An arginine on a loop marks the binding site on the target, a fibronectin type-III domain of human protein turtle homolog B. Beside it runs a strand mixing hydrophobic and acidic side chains. The binder is an antibody Fv. All structures and outcomes here come from computation, not measurement.

Target sequence: LVTPPRCLIANRTQQGVLLSWLPPANHSFPIDRYIMEFRVAERWELLDDGIPGTEGEFFAKDLSQDTWYEFRVLAVMQDLISEPSNIAGVSSTDI

Starting antibody: VH: QVQLVESGPGRVKPSQTLSLTCTVSGDSSDGIGIKNNWIRQPAGKELEWIGRINGTTTPSYNPSLKSRVTISVDRSKNEFSLTLNSVTAADTAVYFCGRRKFEENGIYWGQGTLVTVSS VL: AIQMTQSPSTLSASVGDRVTITCRASQDITDYLAWYQQKPGKAPKLLIYDADNLESGVPTRFSGSGSGTEFTLTISSLQPDDFASYYCQQDRYRTTFGRGTKVEIK

Predicted starting complex, target first:
């Protein structure tokens, strides 16, 4: 059993987007890693599938200007992949 | 359209480090979502994914190779690289680079380069 | 890791035959599956992406189907150019390949 990561938020910075989240509320074993996904349209794309399970942050770089990005994060426990977190959205613009 | 070319030495001595570079042309890099892969295939055998780097993110490696592999990217040259430490004869294979573009699922492969591990 | 079980490992067929190759994923990968053709001494060539979309320039006798955990590549009428090895690949979570299917002349 592994529940989704929680409270994903996206904070715009001058160099990119800082994503932060809380770990799953319930998990039978330690979280091995996190998967970060993003989308610009309907289809989710893999961004990073090796975020250490001890992390709660991820920095997304190289976003296109004036593009709305949505992010979600999933937890991996052994071979189980959780349902995704809430969705966090942000526009990439110069500050 | 997209073209990928592997380069590096064709022969590496046992216990040494294998280093390859993939040069990509004909591709407008978007940065986020670019997936650069290394895959290998021993003669007459199965394809083995080595790892990938998404340009700006943590590399993801095949667990069986993770302790010996480093993948890096040089975005100014539109290149990405593979380093495999402590090679043995079992590492002899054709090495392919490949790129999965944003919004296009599937890998576009380079032509491959044979790397032989021998004395 | 997501295991891809590809069957059969070898298939003997004649020109004109309908050929079906299957892949089963150990976990739900939705439609994040690609099919490749590989001839000896050559790099794999993308045939099908997103489970059922035909890559540009690939003959229409090739088709893909499936979602979730079970996927099929079909060659409707086998041609001489189609004797090759075929691989499925999932890219939902840490890329893995099927072990391949060699399509041989009967």
């Amino acid at each position: 059993l592994v529940t989704p990561p929680r409270c994903l938020i996206a904070n715009r910075t001058q160099q990119g987007v800082l994503l932060s989240w809380l770990p799953p509320a319930n998990h039978s074993f330690p979280i091995d890693r996190y998967i970060m996904e993003f989308r610009v349209a309907e289809r989710w794309e893999l961004l990073d599938d090796g975020i250490p399970g001890t992390e709660g942050e991820f920095f997304a770089k190289d976003l296109s200007q004036d593009t709305w990005y949505e992010f979600r994060v999933l937890a991996v426990m052994q071979d189980l992949i959780s349902e995704p977190s809430n969705i966090a959205g942000v526009s990439s613009t110069d500050i | 359209q997209v073209q990928l070319v592997e380069s590096g030495p064709g022969r590496v001595k046992p216990s040494q480090t294998l280093s390859l570079t993939c040069t990509v042309s004909g591709d407008s890099s978007d940065g986020i979502g670019i997936k650069n892969n290394w895959i290998r295939q021993p003669a007459g055998k199965e394809l083995e994914w080595i790892g990938r780097i998404n340009g700006t993110t943590t590399p993801s490696y095949n667990p069986s190779l993770k302790s010996r592999v480093t993948i890096s990217v040089d975005r100014s040259k539109n290149e990405f690289s593979l380093t495999l430490n402590s090679v043995t004869a079992a590492d002899t294979a054709v090495y392919f680079c490949g790129r999965r573009k944003f919004e296009e699922n599937g890998i576009y492969w380079g032509q491959g380069t044979l790397v032989t591990v021998s004395s | 890791a997501i295991q891809m079980t590809q069957s059969p490992s070898t298939l003997s067929a004649s020109v004109g035959d309908r050929v079906t190759i299957t892949c089963r994923a150990s976990q739900d990968i939705t439609d994040y599956l690609a099919w490749y053709q590989q001839k000896p001494g050559k790099a794999p060539k993308l045939l099908i992406y997103d489970a059922d979309n035909l890559e540009s320039g690939v003959p229409t006798r090739f088709s893909g189907s499936g979602s979730g955990t079970e996927f099929t590549l079909t060659i409707s009428s086998l041609q001489p150019d189609d004797f090759a090895s075929y691989y499925c690949q999932q890219d939902r979570y840490r890329t893995t390949f099927g072990r391949g299917t060699k399509v041989e002349i009967k």

Numbering is sequential along each chain, rather than following an antibody scheme. Each mutant is made from, and compared with, the working design, meaning the best so far.

## Mutant 1

Problem: Heavy-chain G33 grazes target F38 and L47, while light-chain Y93 packs against target I35 and I81. What does G33P/Y93S do?

Solution: It is predicted to diminish binding sharply, and no reliable pose emerges. Proline may constrain CDR-H1, or serine may leave the isoleucines uncovered.

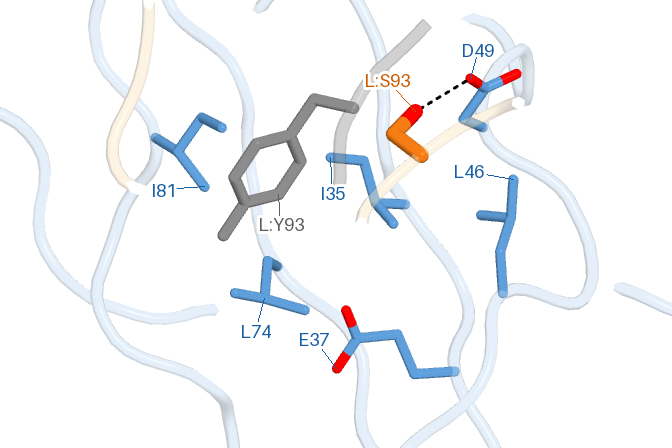
Light-chain Y93S near target I35 and I81, with the old side chain gray, the new one orange and target residues blue. Each close-up shows one of several predicted models, with close polar atoms joined by dashes; the text goes by what most predictions agree on, which may be fewer bonds.

## Mutant 2

Problem: Heavy-chain T56 rests against target K61, and heavy-chain E103 brushes target V40 and E45. How does T56S/E103G fare?

Solution: Computed binding goes up, and this becomes the working design. Neither new residue makes a lasting contact. Removing a negative charge near target E45 may help, though neither mutation is tested alone.

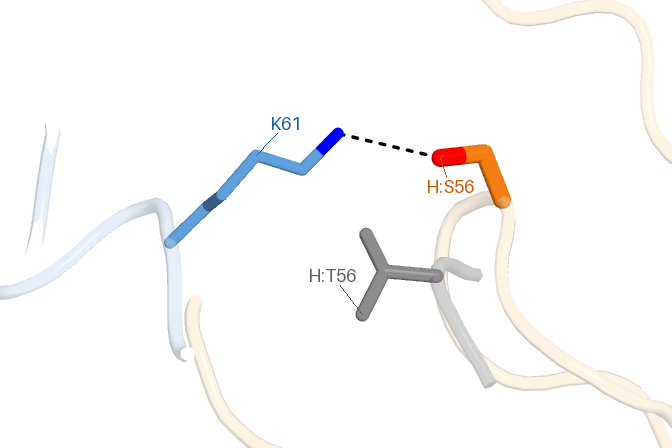
Heavy-chain T56S near target K61, with the old binder overlaid on the new pose.

## Mutant 3

Problem: Heavy-chain N54 hydrogen-bonds to the backbone of target L47, while heavy-chain P59 has no regular partner. What follows from N54L/P59T?

Solution: Predicted binding hardly changes, so the working design stays. The pose shifts, and the leucine packs against target L47 while the threonine remains unengaged. Heavy-chain K35 gains a salt bridge to target E45 as heavy-chain R52 loses one to target D49, so gains and losses may cancel.

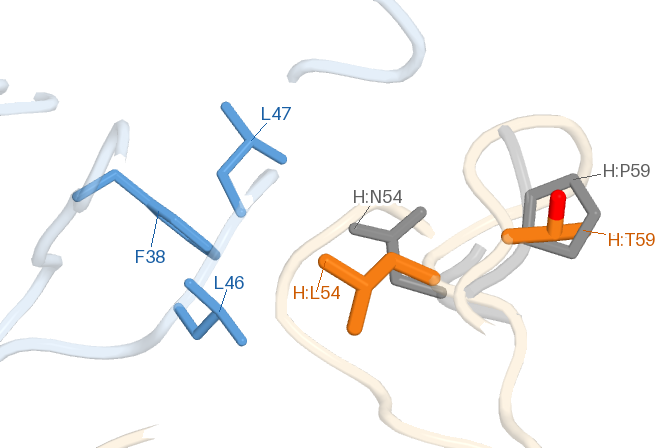
Heavy-chain N54L/P59T with target F38, L46 and L47, the old binder overlaid on the new pose.

## Mutant 4

Problem: Heavy-chain I32 nestles among target F38, L47, L63 and Y69, and heavy-chain T58 lies against target G50. What is expected of I32T/T58N?

Solution: The pair is predicted to destabilize the complex and is dropped. Asparagine hydrogen-bonds to target D48, and threonine to the backbone of target K61, but packing against both aromatic rings disappears. Polar bonds probably make a poor substitute for filling this hydrophobic patch.

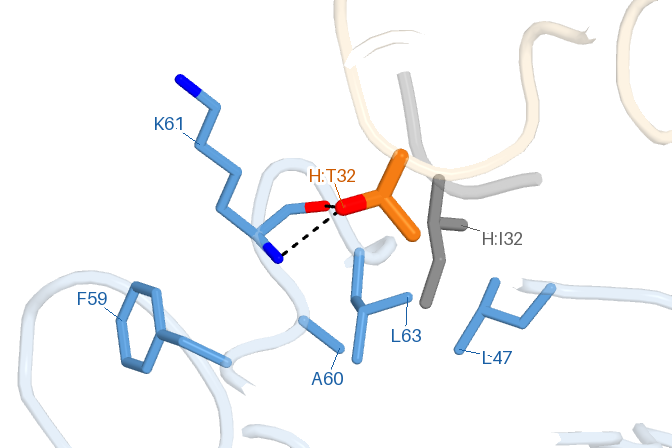
Heavy-chain I32T near target L47, K61 and L63, with the old binder overlaid on the new pose.

## Mutant 5

Problem: Light-chain D31 forms a salt bridge with target R43, light-chain Y32 packs against target R43 and W44, and light-chain R94 sits near the like-charged target R33. How does D31Y/Y32D/R94W compare?

Solution: It is predicted to bind worse. The new aspartate pairs with target R43, and tryptophan packs against target R33 and I81. These gains apparently cannot replace the original salt bridge and the tyrosine's packing and hydrogen bond to the target W44 backbone.

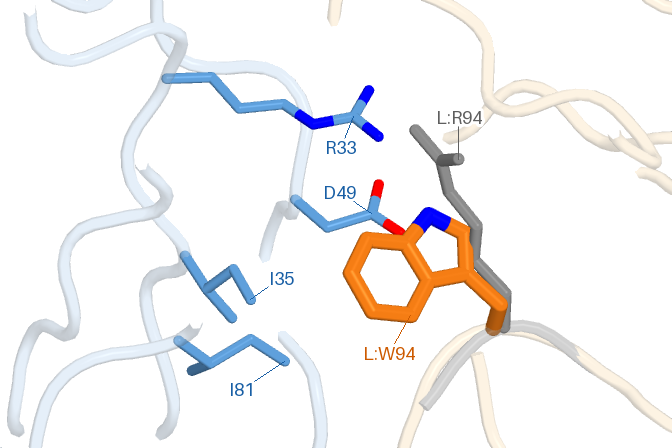
Light-chain R94W near target R33, D49 and I81.

## Mutant 6

Problem: Heavy-chain N54 bonds to the target L47 backbone, and light-chain D50 pairs with target R43. What happens with N54K/D50Q?

Solution: Computed binding goes down steeply, leaving no trustworthy pose. Lysine brings charge to a hydrophobic neighborhood, while glutamine cannot form a salt bridge. Either could be responsible.

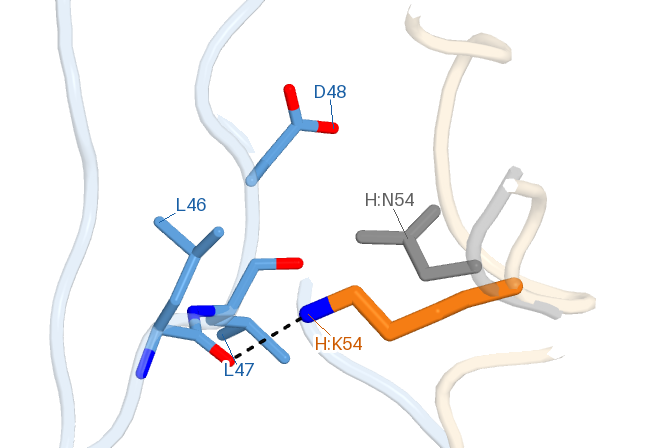
Heavy-chain N54K near target L46, L47 and D48.

## Mutant 7

Problem: Heavy-chain T57 hydrogen-bonds to target D48, and heavy-chain S60 just reaches target D49. What does T57K/S60H do?

Solution: This mutant is predicted to bind much worse. Lysine finds no stable partner, although histidine hydrogen-bonds to both target aspartates. The contacts do not explain so large a fall, but crowding of CDR-H2 is possible.

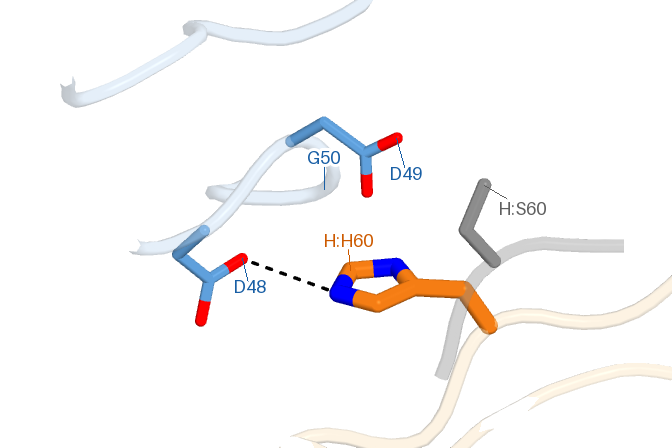
Heavy-chain S60H beside target D48, D49 and G50.

## Mutant 8

Problem: Light-chain D31 pairs with target R43, and light-chain Y93 leans on target I81. What comes of D31N/Y93M?

Solution: The mutations are predicted to diminish binding. Methionine packs against target V76 and I81, but asparagine loses touch with the target. The missing negative charge near target R43 is a plausible cause.

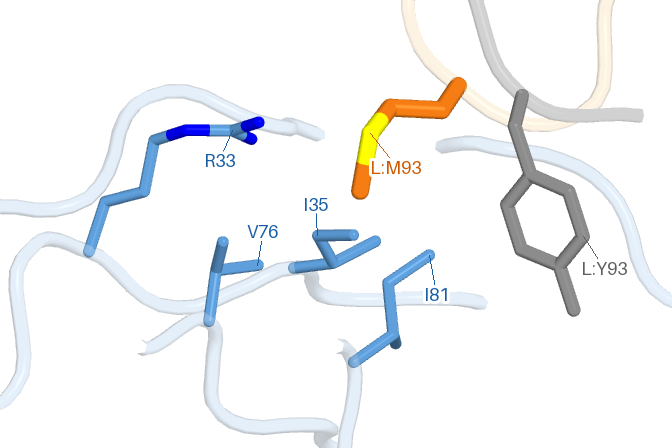
Light-chain Y93M near target V76 and I81.

## Mutant 9

Problem: Heavy-chain F102 covers target F38, V40 and E45. Light-chain Y93 touches target I81, and light-chain R94 lies near target R33. How does F102I/Y93Q/R94L fare?

Solution: It is predicted to destabilize the complex severely, and no dependable pose remains. Glutamine may suit the target isoleucine poorly, but the three effects cannot be separated.

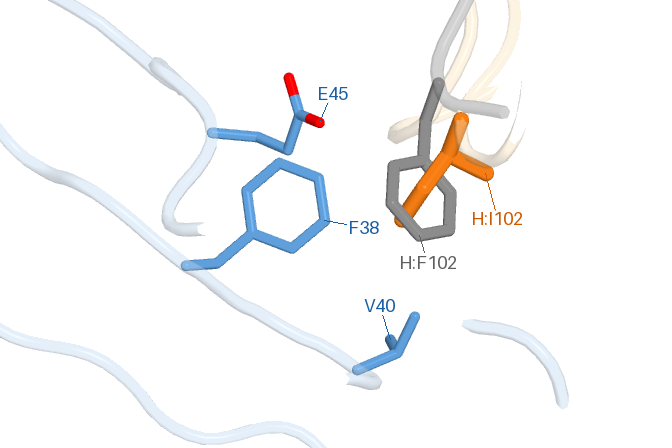
Heavy-chain F102I near target F38, V40 and E45.

## Mutant 10

Problem: Heavy-chain T58 meets target G50, heavy-chain P59 is unengaged, and heavy-chain F102 covers target F38, V40 and E45. What does T58G/P59T/F102V do?

Solution: The trio is predicted to boost binding and becomes the working design. The pose shifts, and the new threonine's backbone hydrogen-bonds to target L47, D48 and D49. Valine retains packing against target F38 and E45, while glycine makes only glancing contact.

Replacing proline frees a backbone NH. Since P59T makes no such bonds in mutant 3, the flexible glycine next door may be what lets it approach.

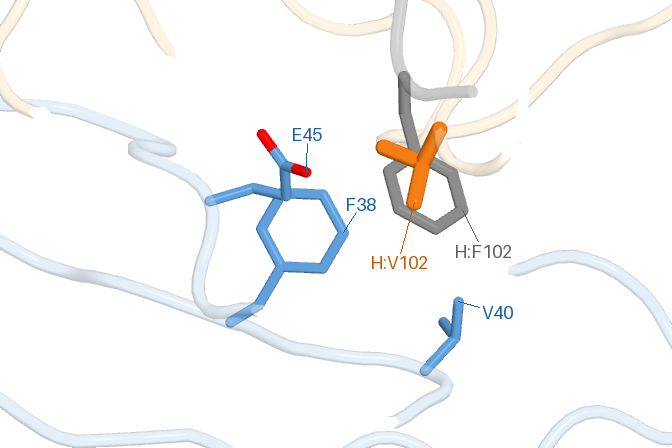
Heavy-chain F102V near target F38, V40 and E45.

## Mutant 11

Problem: Heavy-chain S60 now hydrogen-bonds to target D49, and light-chain D50 pairs with target R43. What is expected of S60F/D50K?

Solution: Computed binding goes down drastically, with no credible pose. Phenylalanine replaces a small hydrogen-bond donor with bulk, and lysine probably repels the target arginine.

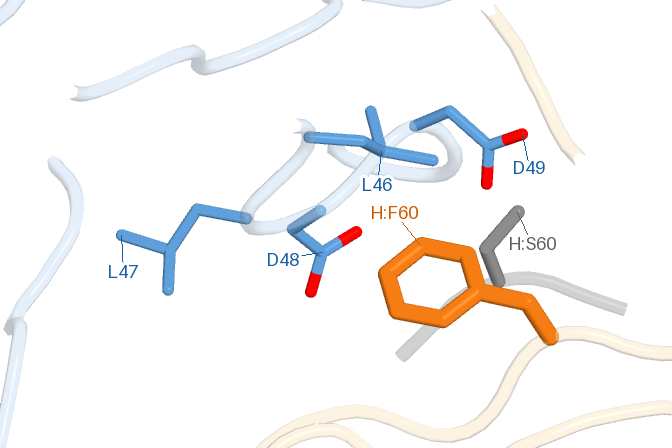
Heavy-chain S60F near target D48 and D49.

## Mutant 12

Problem: Light-chain D31 pairs with target R43. Light-chain R94, though near target R33, now forms a salt bridge with target D49. How does D31G/R94H compare?

Solution: It is predicted to bind worse. Glycine loses contact, and histidine offers target D49 only a hydrogen bond. Target R43 finds light-chain D91 but also lies near the positive heavy-chain K35 and R100, suggesting poorer charge matching overall.

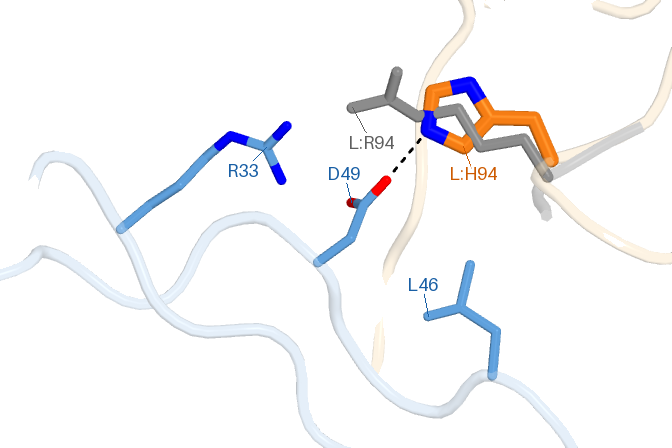
Light-chain R94H near target R33 and D49.

## Mutant 13

Problem: Heavy-chain N54 rests on target L47, and light-chain R94 pairs with target D49. What follows from N54E/R94L?

Solution: The pair is predicted to destabilize the complex greatly. Glutamate only skims target F38 and L46, and leucine holds no contact. A charge beside hydrophobic residues and a lost salt bridge may both contribute.

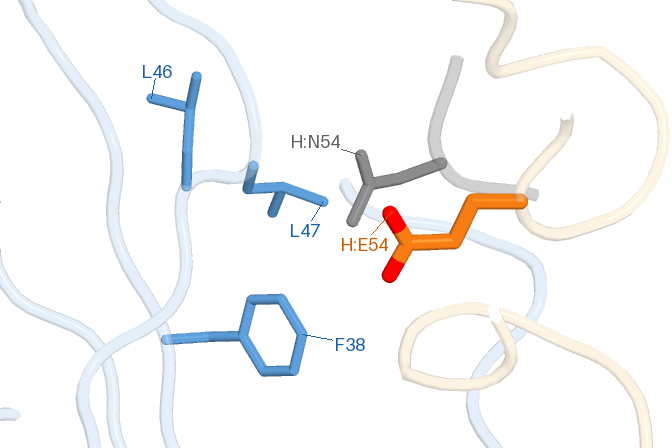
Heavy-chain N54E near target F38, L46 and L47.

## Mutant 14

Problem: Heavy-chain N54 rests on target L47, while heavy-chain N105 has no consistent partner. What does N54L/N105S do?

Solution: Computed binding goes up, making this the working design. Leucine packs against both target F38 and L47, while serine grazes target R43. Heavy-chain T59 also gains a side-chain hydrogen bond to target D48. Fuller hydrophobic packing is a likely reason, since the same leucine packs only against target L47 in mutant 3, though the serine may contribute.

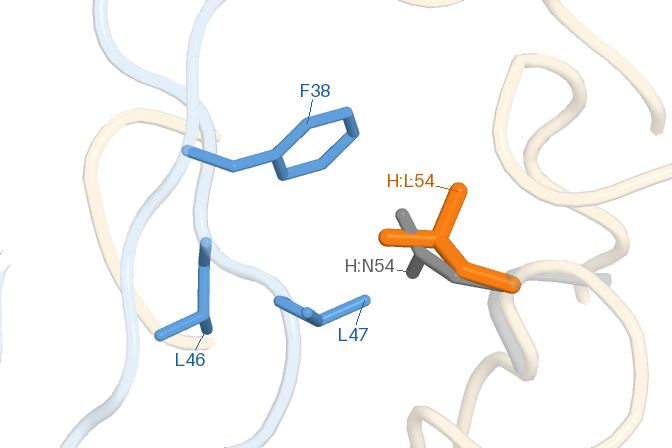
Heavy-chain N54L near target F38, L46 and L47.

## Mutant 15

Problem: Heavy-chain Y61 brushes target D49, and light-chain D31 pairs with target R43. How does Y61F/D31E fare?

Solution: Predicted binding is essentially unchanged, and the working design stays. Phenylalanine keeps the faint contact, while glutamate forms no persistent salt bridge. Negative charge near target R43 may therefore matter more than that exact pairing.

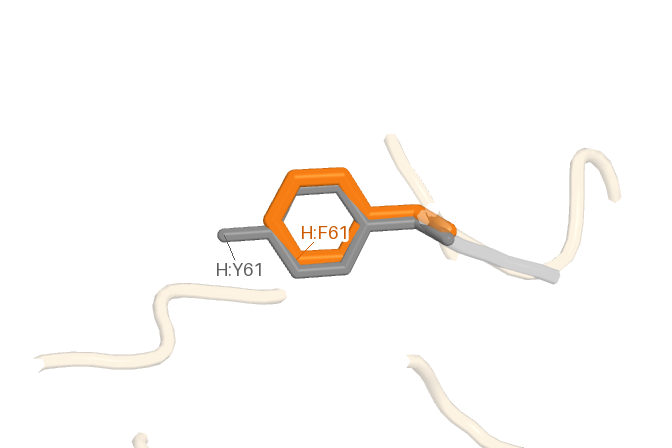
Heavy-chain Y61F, with no target residue close enough to be drawn.

## Mutant 16

Problem: Heavy-chain G58 lightly touches target L47, D48 and F58, and light-chain D31 pairs with target R43. What comes of G58R/D31W?

Solution: It is predicted to diminish binding. The new arginine packs against target L47 and F58 and pairs with target D48, but heavy-chain R52 and T59 lose hydrogen bonds to that stretch of the target. Tryptophan scarcely reaches target R43. Disturbed CDR-H2 bonding and the lost light-chain charge probably outweigh the gains.

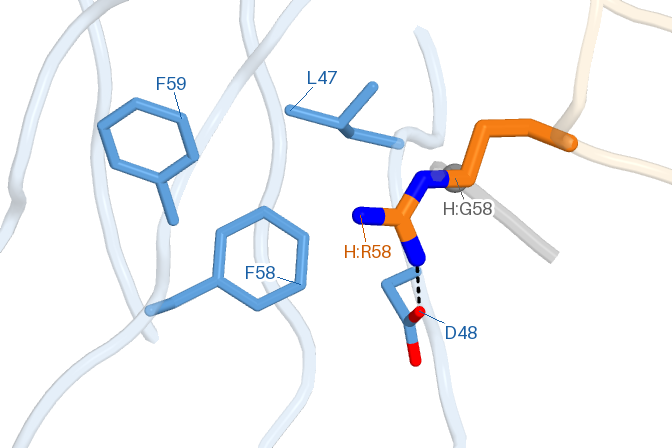
Heavy-chain G58R near target L47, D48 and F58.

## Mutant 17

Problem: Heavy-chain S29 and light-chain N53 lack regular partners, and heavy-chain E104 skims target R43 and E45. What does S29D/E104S/N53K do?

Solution: Computed binding stays about level, so the mutations are not kept. The contacts remain faint or absent, presumably because these positions are peripheral.

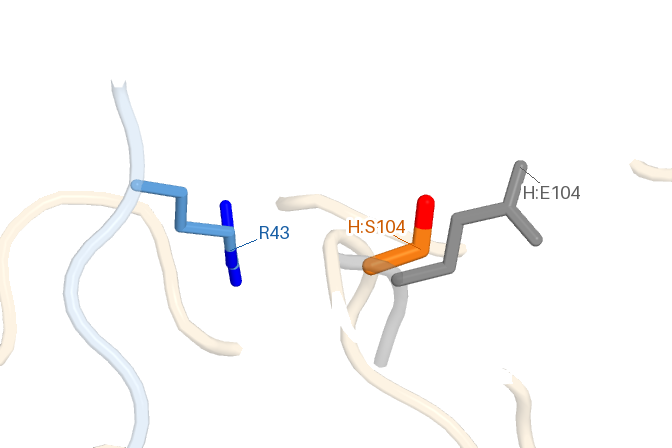
Heavy-chain E104S near target R43.

## What the target wants

The best design is mutant 14, which carries heavy-chain N54L/T56S/T58G/P59T/F102V/E103G/N105S and the original light chain. It is predicted to bind far better than the start, with a confidently modelled interface.

Final antibody: VH: QVQLVESGPGRVKPSQTLSLTCTVSGDSSDGIGIKNNWIRQPAGKELEWIGRILGSTGTSYNPSLKSRVTISVDRSKNEFSLTLNSVTAADTAVYFCGRRKVGESGIYWGQGTLVTVSS VL: AIQMTQSPSTLSASVGDRVTITCRASQDITDYLAWYQQKPGKAPKLLIYDADNLESGVPTRFSGSGSGTEFTLTISSLQPDDFASYYCQQDRYRTTFGRGTKVEIK

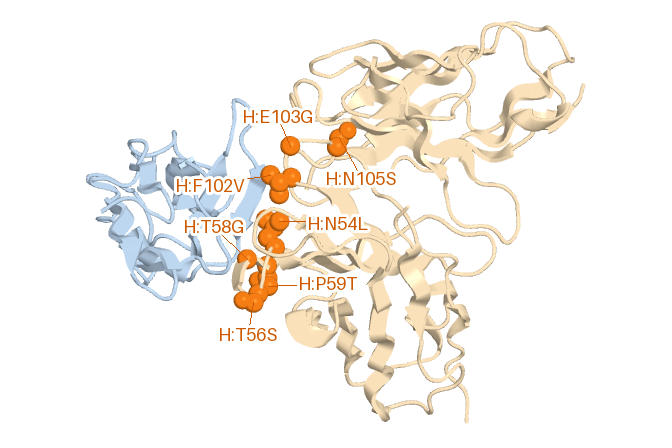
The final complex, with the target pale blue, the binder pale orange and side chains that differ from the start as orange spheres.

The predictions favor aliphatic side chains on the patch around target F38 and L47, supplied by heavy-chain I32, L54 and V102. Along target L46 to D49, they favor hydrogen bonds from heavy-chain R52, T59 and S60, with flexible heavy-chain G58 among them.

They also favor matching charges around this core. Light-chain D31 and D50 meet target R43, against which light-chain Y32 packs. Light-chain R92 and R94 meet target E37 and D49, and heavy-chain K35 and R75 meet target E45 and D62.

Because mutations come in groups, the warnings are inferences. The predictions disfavor a polar residue at heavy-chain 32, charge at heavy-chain 54, bulk at heavy-chain 58 or 60, removing either light-chain negative charge near target R43, and replacing light-chain Y93 or R94.